Side-chain swaps in a nanobody designed against a bacterial DUF1499 domain-containing protein

The target was a bacterial DUF1499 domain-containing protein, modelled with this sequence: MRTRRLPDCPRTPNCVSSQASDPRQHVPPLELTGPTEGAMNRVSKIVLSLPGARLVSATDTYLHARVSTRWLRFVDDLELLLDPEAGLIHVRSASRVGRWDLGANRRRVETLRRKLEV

The starting nanobody, numbered sequentially along its chain, was: QVQLVESGGGSVQAGGSLRLSCAASGSLSSFNIVGWYRQAPGKQRELVAAIIDRRFKLYADFVKGRFTISRDNAKNTVYLQMNSLKPEDTAVYYCKAQKDEAVDYYDDYDYWGQGTQVTVSS

In silico complex, binder last:
């Protein structure tokens, strides 16, 4: 399960996932555009372009990054799981502390969606 | 604490090859990301190549298949084989090691070497 499904969101409002059944936590998966070969390499570079992002773990199909704000040092976990057969990237973005994220995790997913279109 | 020492830099003509080594004073087994960065004069330090979780390799776009990162666990050493070198590759090359432990207040999760100069003449 470690690399085939992303962890479930907790019941807090500071987590979004493309695999969440709760609509308040659900986001559409990202689209995997371009060739499957080298996809994670391209995805990793886009994730690292996010301010405060650093890689934690990666395989050909799974990526874990942490994204922090320089002002408050809050840290969010960003996890991606490539599904080449479906042409999709499943995503989970969740805050490590607190209960509220002021929409930051959903906004981060939308930022990734835009960057991946290019 | 770990100390990283780079070696293998030097001067080479365009089209030549160099092999950089990064020897660690302690075990690299607790580091999930090891890699190479470079900094040319007047530019920001940039990623060249990294090994993540011992097997996933990430390369910068400018590498274009010319460099290969590898790791020798027995020798506690990370290598960067650089082929088809160009004058644009001239920079100080730094080894970096990063732990995968939980975040705390410390900035010391990243360990850097002192750097080794690579100069590629045309």
């Amino acid at each position: 399960m470690r690399t085939r499904r992303l962890p479930d969101c907790p019941r807090t409002p500071n987590c979004v996932s493309s695999q969440a059944s709760d609509p308040r936590q659900h986001v559409p998966p990202l689209e995997l555009t371009g060739p499957t070969e080298g996809a994670m390499n391209r995805v990793s570079k886009i994730v690292l372009s996010l301010p405060g992002a650093r890689l934690v773990s990666a395989t050909d199909t799974y990526l874990h990054a942490r994204v922090s704000t320089r002002w408050l040092r809050f840290v969010d976990d960003l996890e991606l799981l490539l599904d080449p057969e479906a042409g999709l990237i499943h995503v989970r973005s969740a805050s490590r502390v607190g209960r509220w994220d002021l929409g930051a995790n959903r906004r981060r997913v939308e930022t990734l969606r835009r960057k991946l279109e290019v | 604490q770990v100390q990283l020492v780079e070696s293998g830099g030097g001067s080479v003509q365009a089209g030549g090859s160099l092999r950089l080594s990064c020897a660690a004073s302690g075990s690299l087994s607790s580091f999930n990301i090891v890699g190479w960065y470079r900094q040319a004069p007047g530019k920001q330090r940039e990623l060249v190549a990294a090994i993540i979780d011992r097997r996933f390799k990430l390369y910068a776009d400018f590498v274009k298949g010319r460099f290969t990162i590898s790791r020798d666990n027995a020798k506690n050493t990370v290598y960067l084989q650089m082929n088809s070198l160009k004058p644009e590759d001239t920079a100080v090359y730094y080894c970096k090691a990063q732990k995968d432990e939980a975040v705390d207040y410390y900035d010391d999760y990243d360990y850097w070497g002192q750097g080794t100069q690579v100069t590629v003449s045309s």

All structures and effects described here came from computation, and none was measured in an experiment.

Step 1 introduced F56Y+L58Q into CDR2 of the starting design, and predicted affinity was lower. Binder Phe56 had rested against target Met40, Ala58, Thr59 and Asp60, while binder Leu58 lay along a target helix at Asn41, Ser44 and Lys45. The variant could not be placed reliably on the target. Both swaps added polar groups to hydrophobic side chains, which may have made them harder to bury, but their effects could not be separated.

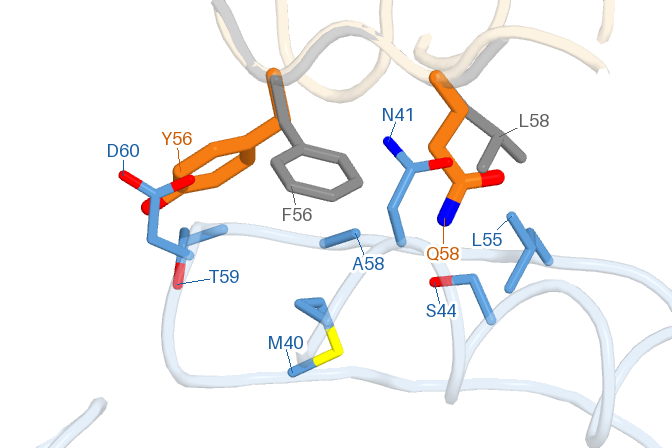
F56Y+L58Q overlaid on the earlier pose, with old side chains in gray, new ones in orange, and target residues including Met40, Asn41, Ser44 and Ala58 in blue. The close-ups each come from a single predicted structure, whose polar contacts are dashed; the text goes by what most predictions agree on, which may be fewer bonds.

In step 2, the CDR3 swaps Y105D+Y106I sent computed binding down. Each tyrosine had only grazed target Arg73, and the variant gave no dependable model of the complex. Such light contacts did not explain the loss, although it was notable that offering an acidic residue near an arginine was not enough to make the pair favorable.

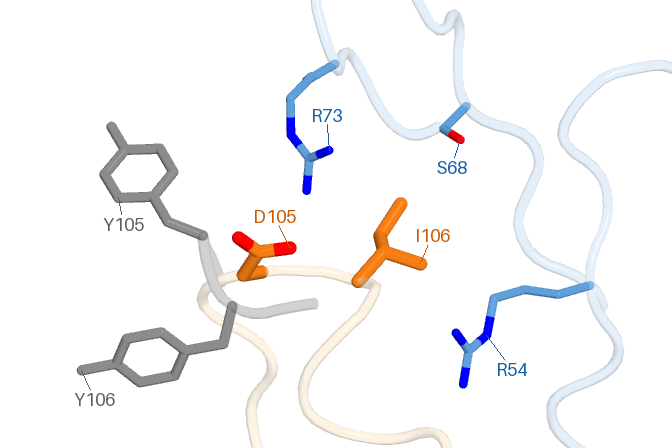
Y105D+Y106I overlaid on the earlier pose, near target Arg54, Ser68 and Arg73.

Step 3 combined N32L+L58W, which was expected to reduce affinity. Binder Asn32, in CDR1, had formed a hydrogen bond to the backbone of target Val56, a bond that a leucine side chain cannot make. Tryptophan also demanded more room against the target helix than binder Leu58 had. Either change could have been responsible, and the variant's position on the target remained uncertain.

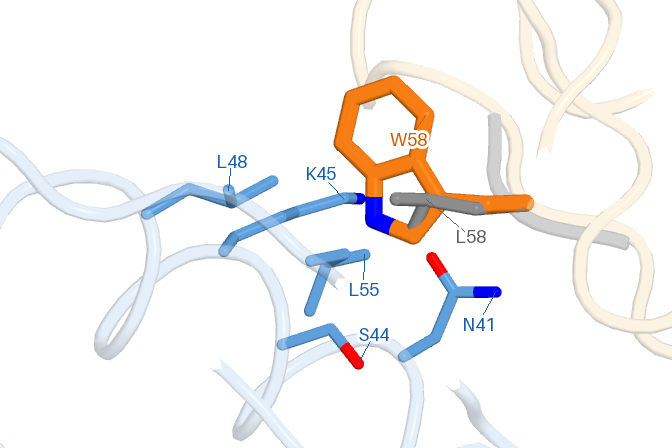
L58W overlaid on the earlier pose, beside target Asn41, Ser44, Lys45 and Leu48.

With Q98R alone in step 4, predicted affinity was lower than for the starting design. Binder Gln98, in CDR3, had been hydrogen-bonded to the backbone of target Leu55. No trustworthy arrangement emerged for the arginine variant. Its longer side chain may have fitted poorly against this strand, and its positive charge may have been repelled by the neighboring target Arg54.

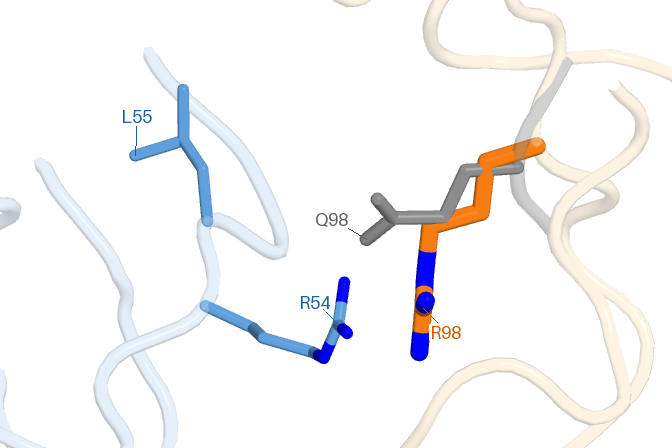
Q98R with target Arg54 and Leu55.

Step 5 tested V103F, and computed binding went down. Binder Val103 had made no persistent contact with the target, and the phenylalanine variant had no well-defined binding mode, so the contacts offered no explanation. One possibility was that this part of CDR3 could not accommodate a large ring while lying against the target.

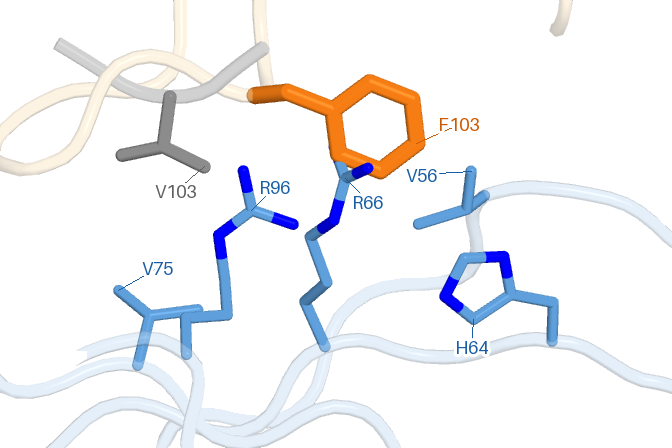
V103F overlaid on the earlier pose, among target Val56, His64, Arg66, Val75 and Arg96.

The swap in step 6, D53H, was expected to reduce affinity. Binder Asp53, in CDR2, had sat against target Ser57, forming hydrogen bonds to that residue and to the backbone of target Ala58. The histidine variant could not be positioned with any certainty. Its ring may have been too bulky for a site so close to the target strand.

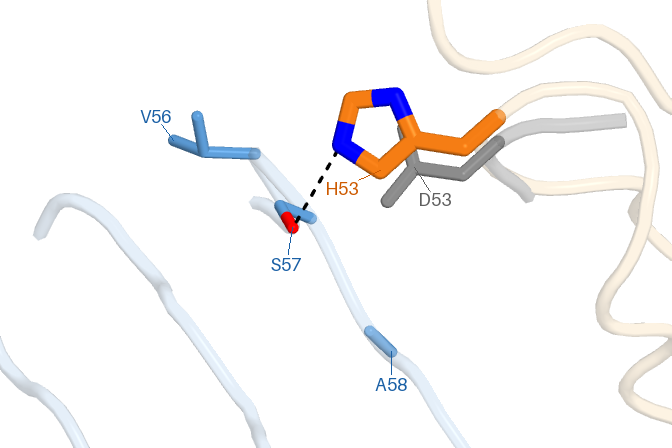
D53H beside target Val56, Ser57 and Ala58.

Step 7 paired L58W+V103I and gave lower predicted affinity. Both swaps enlarged a hydrophobic side chain, one at the helix contact made by binder Leu58 and the other at a CDR3 position with no lasting target contact. The resulting complex was too uncertain to interpret. Both variants containing Trp58 had now lost ground, which suggested crowding at the helix, though neither tested that swap alone.

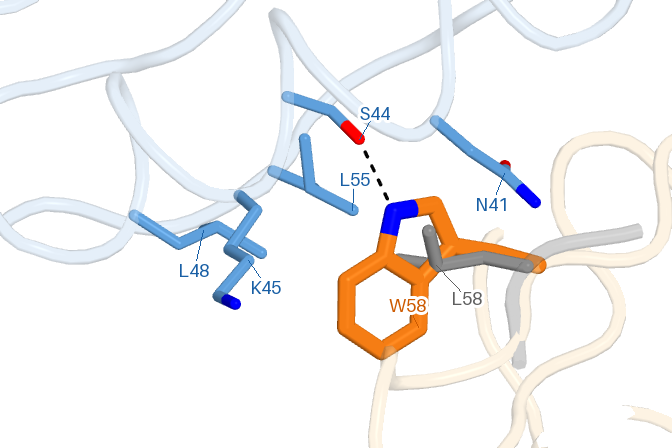
L58W with target Asn41, Ser44, Lys45, Leu48 and Leu55.

In step 8, E101S was made in the starting design, and computed binding went up. Binder residue 101 formed a hydrogen bond to target Arg66 through its backbone, so that bond survived the loss of the glutamate side chain. Binder Asp108 also gained a salt bridge to the same arginine. The smaller, neutral serine may have let CDR3 settle more comfortably around it. This variant became the current lead.

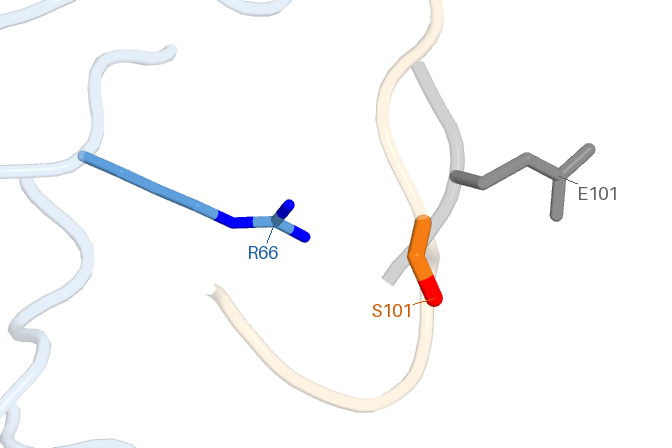
E101S next to target Arg66.

Step 9 added D53G+D108A to the current lead, and predicted affinity was higher. Binder Gly53 gave up the aspartate's bonds to target Ser57 and Ala58, and binder Ala108 exchanged the salt bridge with target Arg66 for a faint contact with target Arg54. Elsewhere in CDR3, Asp100 shifted from target Val56 to Arg54, Tyr105 came against target Arg96, and Val103 lost a backbone hydrogen bond to that arginine. The polar contacts of both replaced aspartates were therefore dispensable, at least in combination. The rearranged loop may have compensated, but neither swap could be credited alone, and both were carried forward.

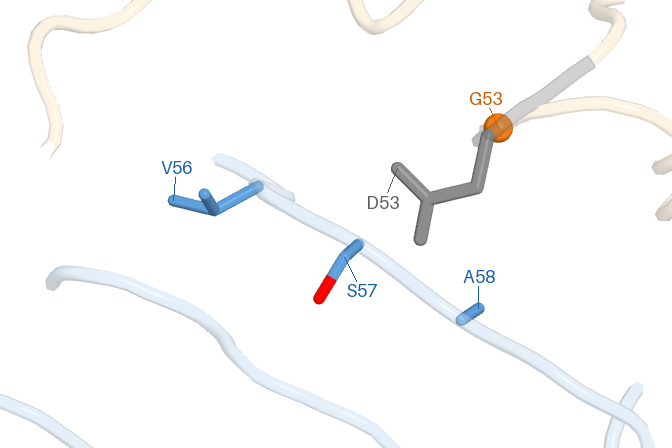
D53G alongside target Val56, Ser57 and Ala58.

Y106E, in step 10, was expected to reduce affinity relative to the current lead. Binder Tyr106 had by then acquired a hydrogen bond to the backbone of target Arg73 and a contact with target Val75. Glutamate kept neither, and new backbone hydrogen bonds from binder Ala102 to target Arg66 and from binder Val103 to target Arg96 did not make up the difference. The site appeared to favor the reach and ring surface of tyrosine over a negative charge, and the swap was dropped.

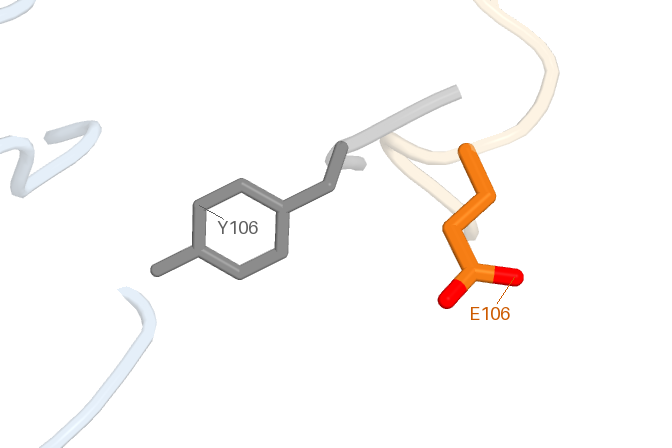
Y106E with the old binder overlaid on the new pose and no target residue near enough to be drawn.

Step 11 brought in I33E+A102G, and computed binding went up. Binder Ile33 had leaned on target Leu55, whereas Glu33 made no stable contact. Binder Ala102 had only brushed target Arg66 and Arg96, whereas Gly102 formed a backbone hydrogen bond to Arg96. Along the target strand, binder Asn32 moved its hydrogen bond from the backbone of Val56 to that of Leu55 and lay against Val56. Binder Ile52 traded target Ala58 for Leu55, and binder Leu58 lost touch with target Ser44. Glycine's flexibility may have helped CDR3 while Ile52 took over the contact vacated by Ile33, but the swaps were not tested separately. Both entered the current lead.

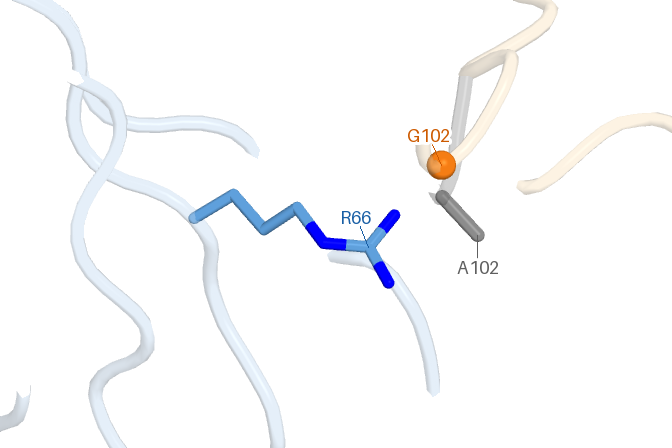
A102G near target Arg66, with the old binder overlaid on the new pose.

For step 12, F56E+D104W, predicted affinity was far lower. Binder Phe56 had covered target Met40, Ala58 and Thr59, and binder Asp104 had formed a salt bridge with target Arg96 while touching target Val97. No credible complex was obtained for the variant. One swap put a charge on a largely nonpolar patch and the other removed a matched charge, so either could have been costly.

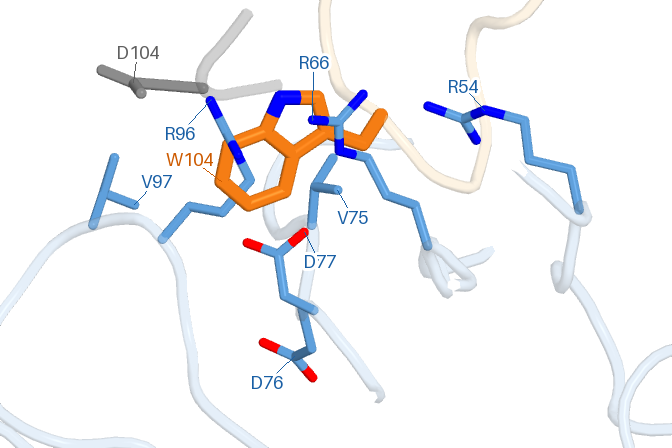
D104W overlaid on the earlier pose, with target residues including Arg54, Arg66, Arg96 and Val97.

Step 13 applied I52L+F56Y, and computed binding went down sharply. Binder Ile52 had fitted against target Leu55 and Ser57, next to the patch occupied by binder Phe56. Although both swaps were conservative, the variant could not be placed reliably. This suggested that the CDR2 surface was sensitive to altered branching, to an added hydroxyl, or to both.

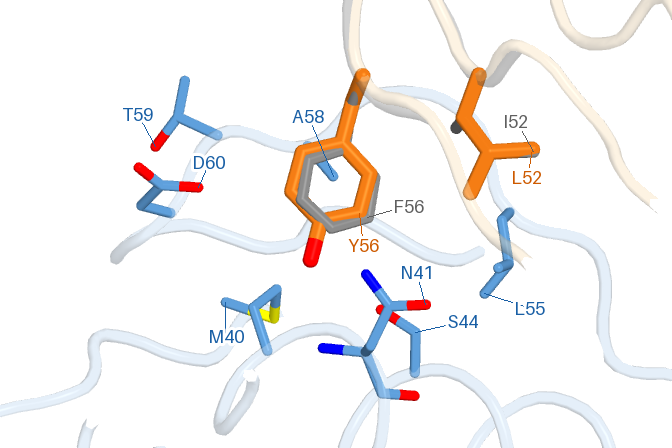
I52L+F56Y overlaid on the earlier pose, with target residues including Met40, Leu55, Ala58 and Thr59.

The pair in step 14, I52S+Y106F, was expected to reduce affinity greatly. Serine removed most of the hydrophobic surface that binder Ile52 had presented to target Leu55 and Ser57. Phenylalanine removed the hydroxyl of binder Tyr106, which in the current lead only skimmed target Arg54 and Val75. These earlier contacts made position 52 the likelier cause, but the variant's binding mode was unresolved and neither swap was isolated.

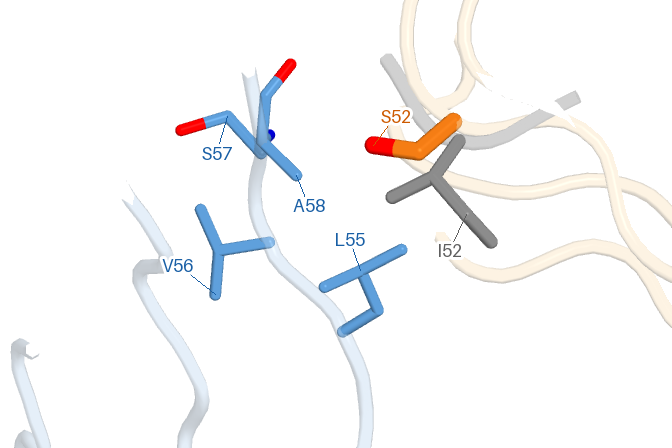
I52S beside target Leu55, Val56, Ser57 and Ala58.

Step 15 examined F56W by itself, and predicted affinity was much lower. Binder Trp56 kept the contacts with target Met40, Ala58 and Thr59 and extended to target Asn41 and Ser44. However, binder Lys57 lost its backbone hydrogen bond to target Asn41. In CDR3, Tyr106 gained a contact with target Arg73, but Asp104 lost both its salt bridge to target Arg96 and its contact with target Val97. The larger ring seemed to shift the whole binder, gaining local contact at the expense of polar interactions elsewhere.

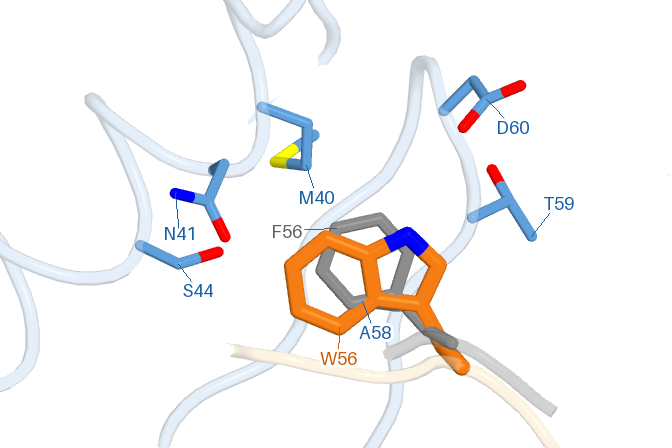
F56W among target Met40, Asn41, Ser44, Ala58, Thr59 and Asp60.

With F56Y+D100V in step 16, computed binding went down steeply. Binder Asp100 had lain against target Arg54 and Arg66 and formed salt bridges with both, which valine could not do. The variant yielded no dependable structure of the complex. Loss of that charge pairing was a plausible cause, but every variant carrying binder Tyr56 had fared poorly, so its hydroxyl may also have contributed.

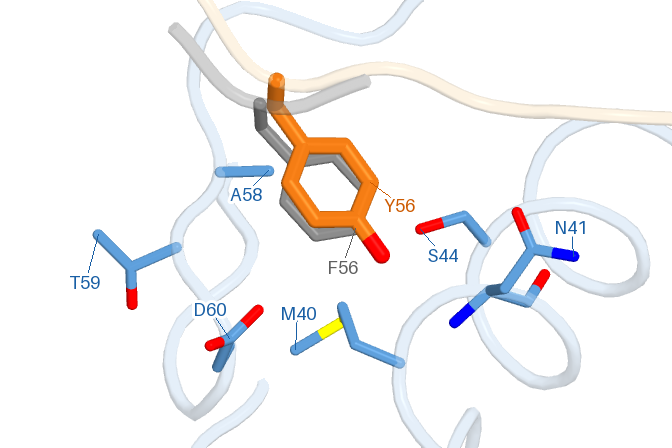
F56Y near target Met40, Asn41, Ser44, Ala58, Thr59 and Asp60.

Step 17 made V103G in the current lead, still the design from step 11, and the swap was expected to enhance affinity. Binder Val103 had made only glancing contact with target Arg96, whereas Gly103 formed a backbone hydrogen bond to target Arg66. Farther along the loop, binder Tyr105 reached target Val97, and binder Tyr106 settled against target Arg73 with a hydrogen bond between their backbones. Together with the losses for phenylalanine and, in a pair, isoleucine, this suggested that a side chain at position 103 hindered the loop's approach. The swap was kept.

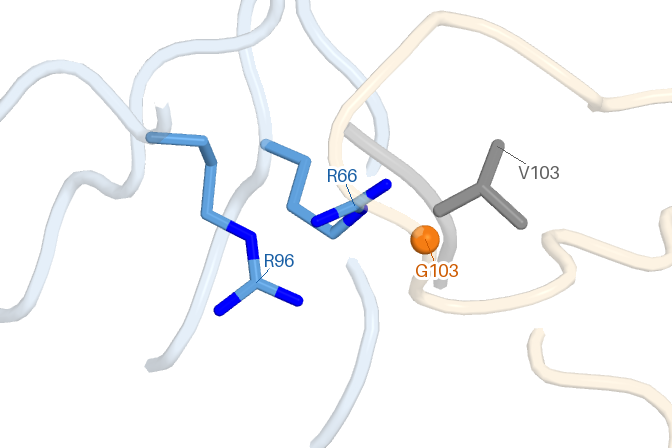
V103G with target Arg66 and Arg96.

The best design overall was that of step 17, which carried I33E+D53G+E101S+A102G+V103G+D108A. Its predicted affinity was far higher than that of the starting nanobody, and its interface was modelled with confidence. Its sequence was: QVQLVESGGGSVQAGGSLRLSCAASGSLSSFNEVGWYRQAPGKQRELVAAIIGRRFKLYADFVKGRFTISRDNAKNTVYLQMNSLKPEDTAVYYCKAQKDSGGDYYDAYDYWGQGTQVTVSS

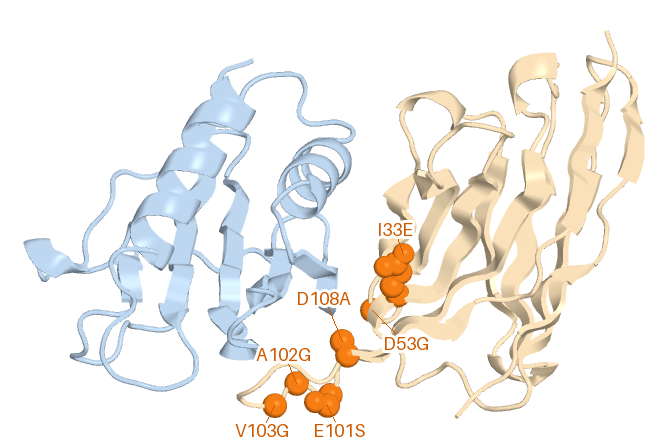
The whole final complex, with the target in pale blue, the binder in pale orange, and side chains that differ from the start as orange spheres.

Taken together, the predictions favored a binder with closely fitted hydrophobic side chains in CDR2. Binder Phe56 covered target Met40, Ala58 and Thr59, binder Ile52 met target Leu55 and Ser57, and binder Leu58 lay against target Asn41 and Lys45. Polar contacts surrounded these residues. The backbones of binder Lys57 and Tyr59 bonded to the target helix, framework Asp61 paired with target Lys45, and binder Asn32 and Gln98 engaged the target strand from Arg54 to Val56.

In CDR3, the predictions favored small residues between well-placed acidic and aromatic ones, a combination suited to the target's arginine-rich surface. Binder Asp100 paired with target Arg54 and Arg66, and binder Asp104 with target Arg96. Between them lay Ser101 and then Gly102 and Gly103, whose backbones bonded to target Arg96 and Arg66, respectively. Binder Tyr105 rested on target Phe74 and Val97, and binder Tyr106 on target Arg54, Ser68 and Arg73.

Single swaps indicated that the predictions disfavored added bulk at binder positions 53, 56 and 103, arginine at 98 and glutamate at 106. Paired swaps argued, less directly, against polar replacements for binder Phe56 and against altering binder Asn32, Ile52, Leu58, Asp100 or Asp104. Acidic residues were not favored everywhere near the target's arginines, since computed binding went up in the steps that removed binder Glu101 and Asp108. Every step that raised predicted affinity made a CDR3 side chain smaller while leaving binder Ile52, Phe56 and Leu58 in place.